Recognition of an exposed strand on an oxidoreductase dimerisation domain

An exposed beta strand poses a double problem for a binder. Its backbone offers hydrogen bonds in a fixed geometry, while the side chains around it, some greasy and some charged, must be accommodated at the same time. Such a site was presented by a pyridine nucleotide-disulphide oxidoreductase dimerisation domain-containing protein from Actinomycetota.

The target sequence, possibly a single domain of that protein, was: MLVSTHYYSDVAYGWALEDTTSFCKLLADRSTRTLVGAHIIGPHASSLIQQLIQGIRYDRTIDEMATGQYYIHPALGEVIENALLGFGAA

The starting minibinder, 67 residues long, was: RIREEDYPPAQREFLRLAEEAAPKGLPVVVPAGDGFHLASYTPARRPSPEVIRRVIEELRRDLERLQ

Predicted starting complex, target first:
């Protein structure tokens, strides 16, 4: 099982908010590279987790979710992008 | 303004709901203040019971660290 955690403060928007505790933790199956769990704690977590629910619904891998769409900069959505990239390349 | 966080009641409810929802493959969202949310999703189609247990244990550790 792969685990990746990114804090809101690790992206420009979250850093500007001075948020030091909010985070996204993702868990993925090593062999299939699909998400098996997601925890988002912080502002807008319900909106942020929605994109992961959609990716899972359409059977996207963590790699497809990370690079298959454009993430707006600066925005909290980059926390999700960086958490997905944090699993490393296949 | 400095974010005021009231985690303990929301954390307890969130963990309880996450443990109930994970085997069902349902997402959980619990509000914890001004726009602050606790959100969790464990898809039922993919995870084994062992994976579900591991996912919930990671959440429990994170919540304990925030206290």
């Amino acid at each position: 099982m792969l685990v990746s955690t990114h804090y809101y403060s690790d992206v420009a928007y979250g850093w500007a908010l001075e948020d030091t505790t909010s985070f996204c933790k993702l868990l993925a199956d090593r062999s299939t590279r699909t998400l098996v769990g997601a925890h988002i704690i912080g502002p807008h977590a319900s909106s942020l987790i929605q994109q992961l629910i959609q990716g899972i619904r359409y059977d996207r891998t963590i790699d497809e979710m990370a690079t298959g769409q454009y993430y707006i900069h600066p925005a909290l959505g980059e926390v999700i992008e960086n958490a997905l990239l944090g699993f490393g390349a296949a | 303004r400095i974010r005021e966080e009231d985690y303990p009641p929301a954390q307890r409810e969130f963990l309880r709901l996450a443990e109930e929802a994970a085997p069902k493959g349902l997402p959980v969202v619990v509000p914890a203040g001004d726009g602050f949310h606790l959100a969790s999703y464990t898809p039922a189609r993919r995870p084994s019971p062992e994976v579900i247990r591991r996912v919930i244990e990671e959440l429990r550790r994170d919540l304990e660290r925030l206290q």

Nothing was measured in a laboratory; structures and outcomes alike were a model's predictions.

At the start, the binder's second strand paired with the target's strand, joining binder His37, Ala39 and Tyr41 to target Gly42, Ile40 and Ala38 through backbone hydrogen bonds. A loop then led past target Val36 into the binder's second helix, which lay across target Phe23, Lys25, Leu27, His39 and Ile41. Each design was made from the best one so far, called the parent, and compared with it.

The first edit, His37Gln in the binder's second strand, made the design far more likely to bind, by the model. Histidine had rested against target Ala45 and hydrogen-bonded to Ser46. Glutamine kept the bond to Ser46 and the strand pairing with Gly42, and added hydrogen bonds to the backbone of Ala45 and Ser46, at the start of a target helix. Several nonpolar contacts shifted elsewhere. A flexible amide plausibly fitted this corner better than a rigid ring, although the edit could not separate the value of gaining glutamine from that of losing histidine. Gln37 was carried forward.

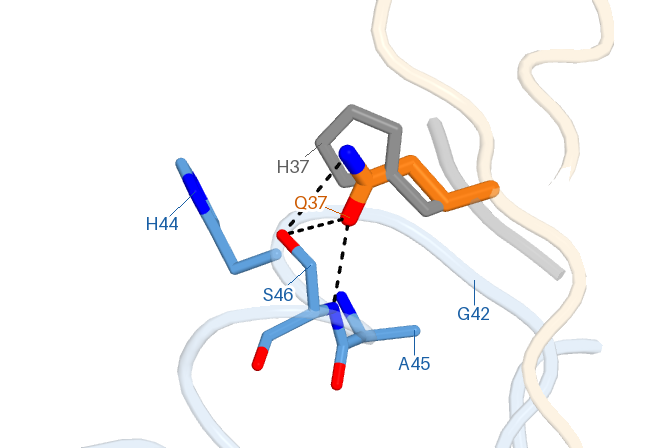
His37Gln beside target Gly42, His44, Ala45 and Ser46, with the old side chain in gray, the new one in orange and target residues in blue. In every panel, a dashed line is a polar contact in that particular model; the text counts only contacts that most of the models share.

With Pro47Val, in the loop before the binder's second helix, the model judged binding more likely. Proline had made no lasting contact, whereas valine lay against target Val36. Binder Val55 also gained contact with target Leu27 and Val36, and binder Ala39 with target Ile49, while some other contacts lapsed. The small hydrophobic addition may have helped, as may release from proline's backbone constraint. This design became the parent.

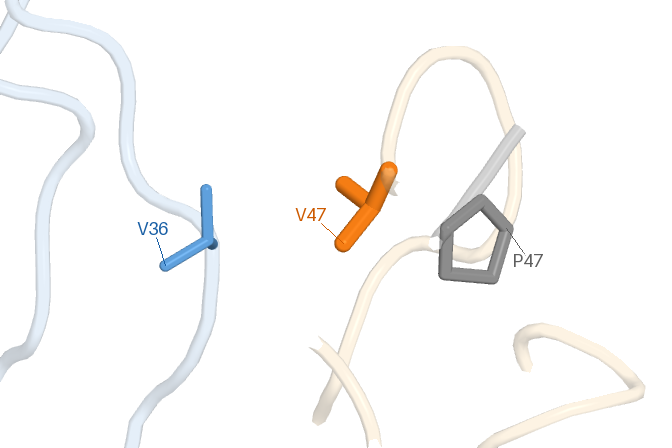
Pro47Val beside target Val36.

Thr42Ile, earlier in the same loop, left the predicted likelihood of binding about the same. Isoleucine, like threonine, only grazed target Val36 and Gly37, so its greater hydrophobicity apparently found little use. Binder Arg46 gained a hydrogen bond to the backbone of target Ile56, and binder Tyr41 lost touch with target Ile49. Thr42 stayed.

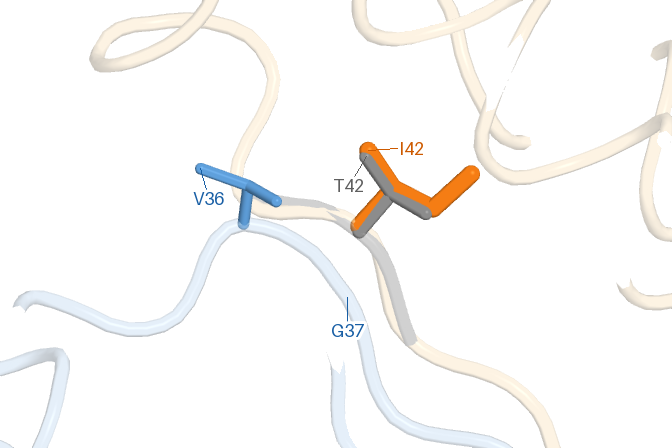
Thr42Ile with target Val36 and Gly37.

The next design combined Val51Thr and Arg61Glu in the binder's second helix and was more likely to bind, by the model. Threonine sat against target Val36 as the similarly shaped valine had, and position 61 had no steady partner with either charge. The contacts did not explain the gain, and neither edit could be credited alone. Both were carried forward.

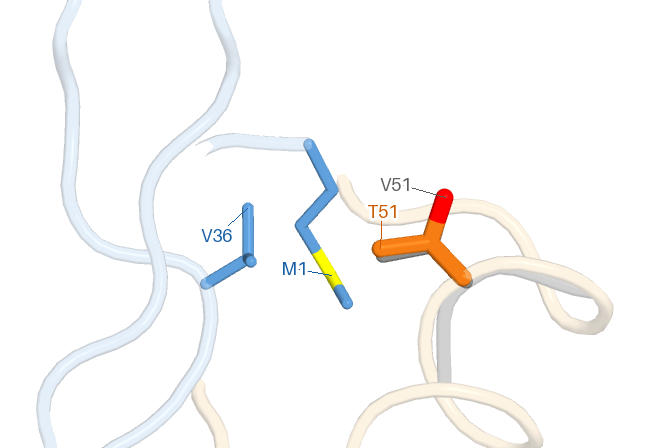
Val51Thr with target Met1 and Val36.

Val47Tyr in the binder's loop made binding less likely in the prediction. Tyrosine preserved the contact with target Val36 and added a hydrogen bond to the backbone of Leu35, but binder Val55 came away from target Leu27. The large ring may have disturbed the seating of the neighbouring helix at a cost greater than the new bond repaid. The parent kept Val47.

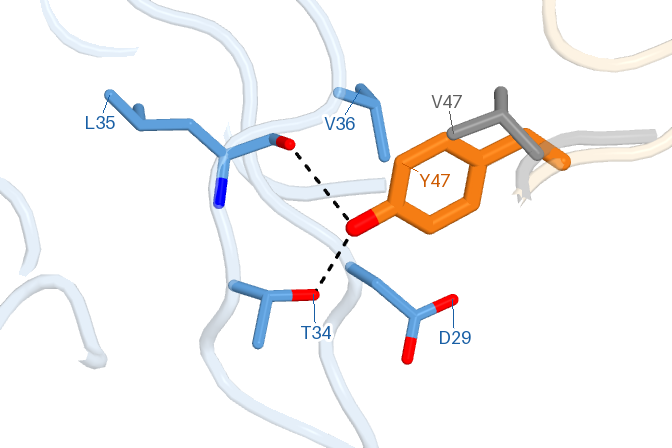
Val47Tyr among target Asp29, Thr34, Leu35 and Val36.

The model rated Glu58Asp, in the binder's second helix, less likely to bind than the parent. Both acids formed a salt bridge with target Lys25 and touched Leu27, but the hydrogen bond from the backbone of binder Val55 to target His39 disappeared. Aspartate is a methylene group shorter, and holding the same charge pair may have drawn the helix slightly out of place. Glu58 was retained.

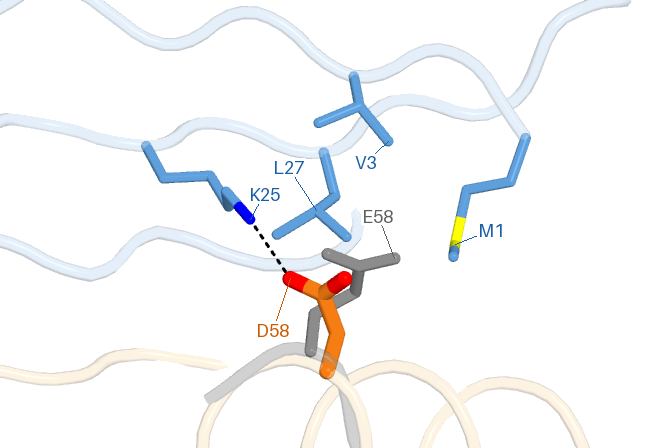
Glu58Asp with target Met1, Val3, Lys25 and Leu27.

After Arg46Lys in the binder's loop, the design was about as likely to bind as before, by the model. Arginine had only brushed target Asp59, whereas lysine formed a salt bridge with it. Charge pairs at the rim of an interface often yield little because water already solvates both partners well, which may have been the case here. The edit was not kept.

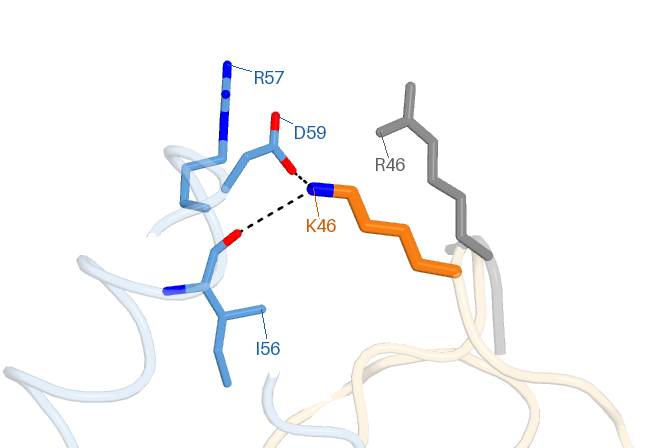
Arg46Lys near target Ile56, Arg57 and Asp59.

Glu19Arg, a charge reversal in the binder's first helix, gave a design that the model found more likely to bind. Neither side chain had a persistent contact with the target, so the interface offered no direct explanation. An effect on the binder's own fold or overall charge was possible but unproven. Arg19 joined the parent.

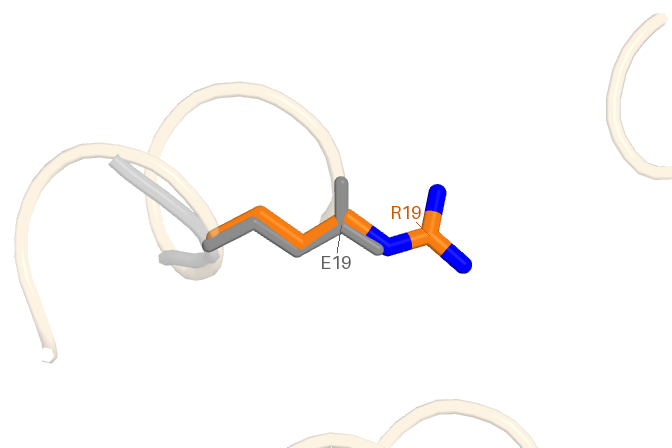
Glu19Arg, with no target residue near enough to be drawn.

Tyr41Arg in the binder's second strand left the design far less likely to bind, by the model. Tyrosine had paired through its backbone with target Ala38 while lying against Ile49, Ile53 and Ile56 on the target helix. The variant could not be placed reliably on the target, so its contacts were unknown. A charged group was probably a poor replacement for an aromatic ring among these isoleucines, which could offer nothing in return for its lost hydration. Tyr41 remained.

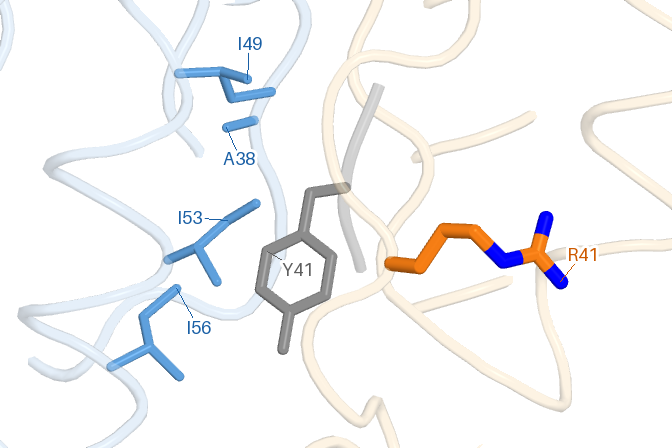
Tyr41Arg laid onto the parent's pose, with target Ala38, Ile49, Ile53 and Ile56.

Pro43Thr, in the binder's loop, made no appreciable difference to the modelled likelihood of binding. Threonine kept proline's contacts with target Val36 and Ile56 and added a backbone hydrogen bond to Val36, consistent with its having the amide hydrogen that proline lacks. Binder Val55, however, lost contact with target Val36 and Gly37, and the changes may have cancelled. The parent was unchanged.

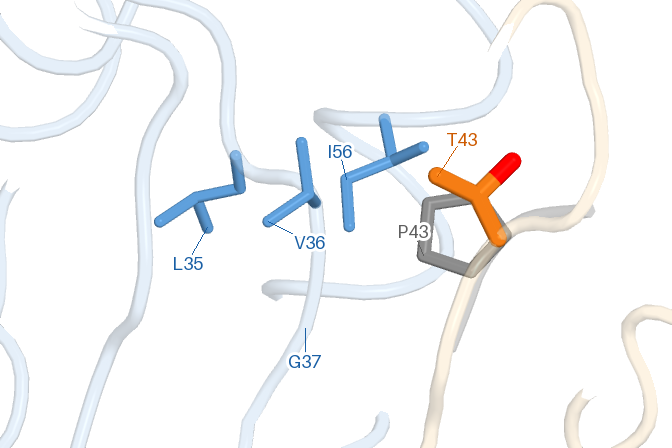
Pro43Thr with target Leu35, Val36, Gly37 and Ile56.

A design carrying Leu63Phe in the binder's second helix was predicted to be less likely to bind. Leucine had scarcely reached target Ile41. Phenylalanine settled against it, but binder Leu66 lost its own contact with that residue. The ring seemed to have displaced a neighbour from a surface that was already covered, and the edit was dropped.

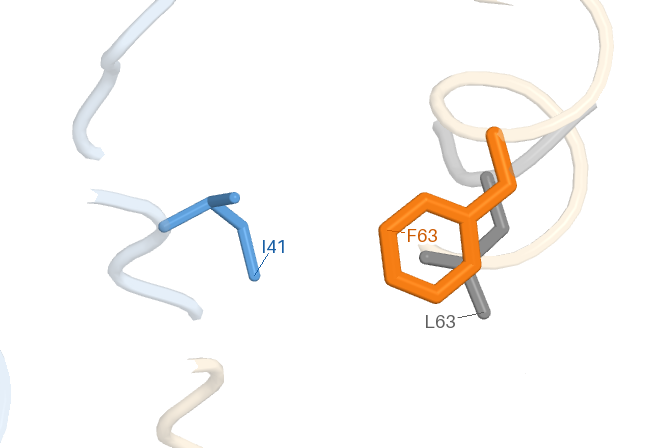
Leu63Phe beside target Ile41.

Leu59Asn, a turn earlier in that helix, made binding far less likely according to the model. Leucine had lain against target His39. Asparagine still touched the histidine and also hydrogen-bonded to it, but the bonds to His39 from binder Ser40 and the backbone of binder Val55 were lost, as was the contact of binder Leu66 with target Phe23. Leucine had probably supplied a nonpolar cover that held the ring in place for its other partners, whereas the amide competed with them. Leu59 stayed.

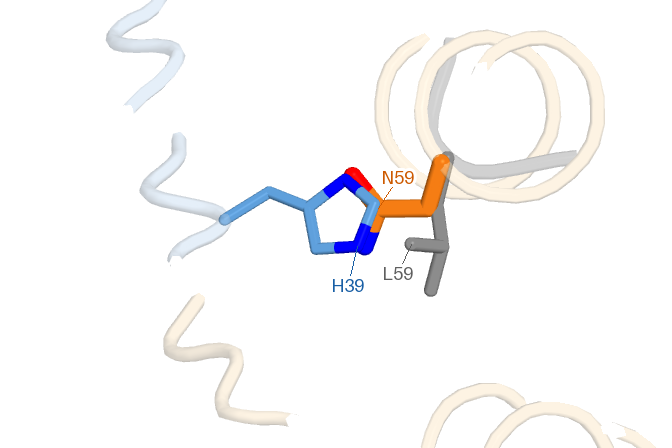
Leu59Asn beside target His39.

Arg54Glu reversed a charge in the binder's second helix, and the predicted chance of binding hardly moved. Either residue leaned on target Met1. That contact presumably relied on the aliphatic stem common to both side chains, with little regard for the charge at the tip. Arg54 was retained.

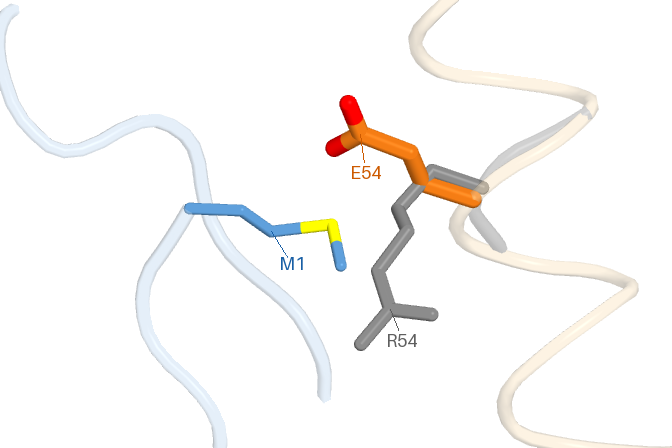
Arg54Glu beside target Met1.

With Gln37Val in the second strand, the binder was about as likely to bind as the parent, by the model. Valine kept the backbone pairing with target Gly42 and exchanged glutamine's hydrogen bonds to Ala45 and Ser46 for a nonpolar contact with Ala45. Those bonds thus appeared dispensable in this parent, suggesting that the earlier gain at this position owed much to the removal of histidine. Gln37 remained in place.

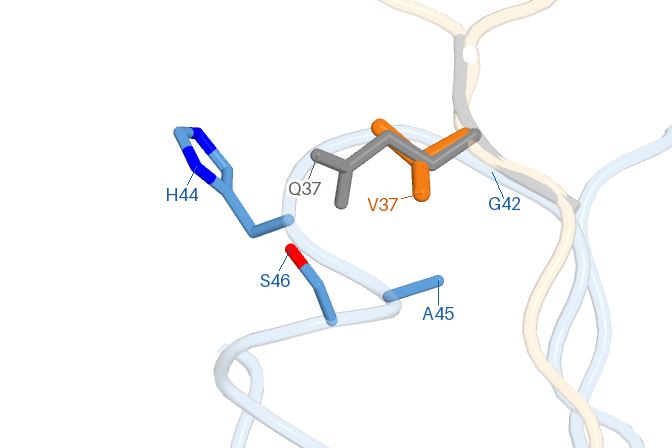
Gln37Val with target Gly42, His44, Ala45 and Ser46.

Thr42Gln and Val47Phe, made together in the binder's loop, produced a design that the model considered far less likely to bind. Glutamine met target Gly37, which threonine had only skimmed, and phenylalanine spread beyond Val36 to target Asp29 and Leu35. Meanwhile binder Tyr41 lost contact with target Ile49, and binder Val55 with target Gly37. A bulkier loop may have unsettled the strand and helix on either side. That reading agreed with the result for tyrosine at position 47, but the loss could not be assigned to either edit alone. Neither was kept.

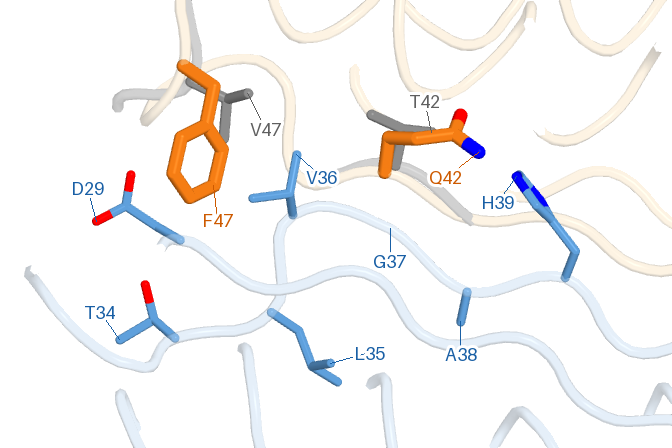
Thr42Gln and Val47Phe with target Asp29 and the stretch from Thr34 to His39.

Phe36Leu, in the binder's second strand, left binding about equally likely in the model. Phenylalanine had covered target Ile41, Gly42 and Pro43, while leucine reached only Gly42. The ring's wider footprint apparently contributed little at this end of the strand, and the parent stood.

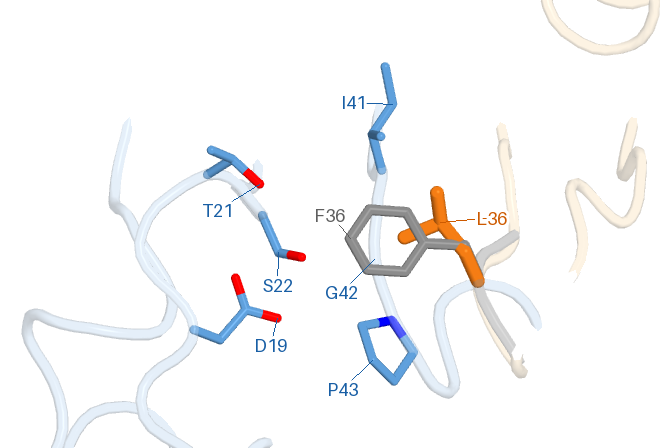
Phe36Leu with target Asp19, Thr21, Ser22, Ile41, Gly42 and Pro43.

The best design overall therefore carried Glu19Arg, His37Gln, Pro47Val, Val51Thr and Arg61Glu. By the model, it was far more likely to bind than the starting design, and its interface was predicted with confidence.

Its sequence was: RIREEDYPPAQREFLRLAREAAPKGLPVVVPAGDGFQLASYTPARRVSPETIRRVIEELREDLERLQ

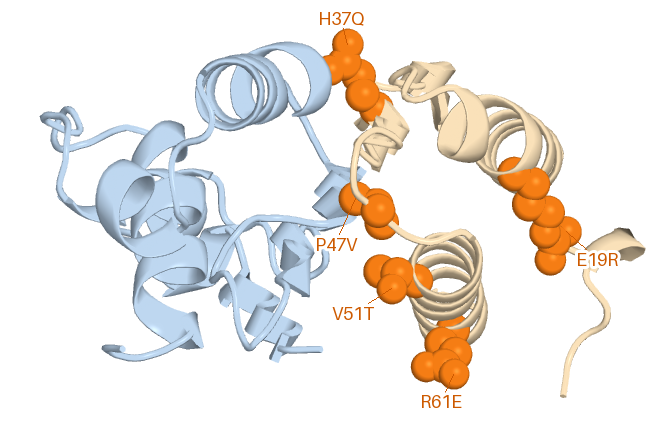
The whole final complex, with the target in pale blue, the binder in pale orange and the side chains that differ from the start as orange spheres.

The predictions favored a binder that paired a strand with target Ala38, Ile40 and Gly42 and covered the surfaces on both sides of it. The binder side chains with the strongest support were Tyr41, an aromatic ring against the isoleucines of the target helix, and Leu59, a nonpolar cover for target His39, although each was tested against only one replacement. Glutamate at binder position 58 suited the approach to target Lys25 better than aspartate. Position 37 favored glutamine over histidine, with valine serving about as well, and position 47 favored a compact hydrophobic residue against target Val36. Binder positions 36, 42, 43, 46 and 54 tolerated the single edits tried, while Arg19 and the combination of Thr51 and Glu61 helped for reasons the contacts did not reveal.

The predictions disfavored a charge at binder position 41, a small polar residue at 59, a shortened acid at 58, and aromatic bulk at 47 or 63. On this target, a new hydrogen bond or a broader contact was often of no predicted benefit when it came at the expense of contacts that the binder's strand and helix already made.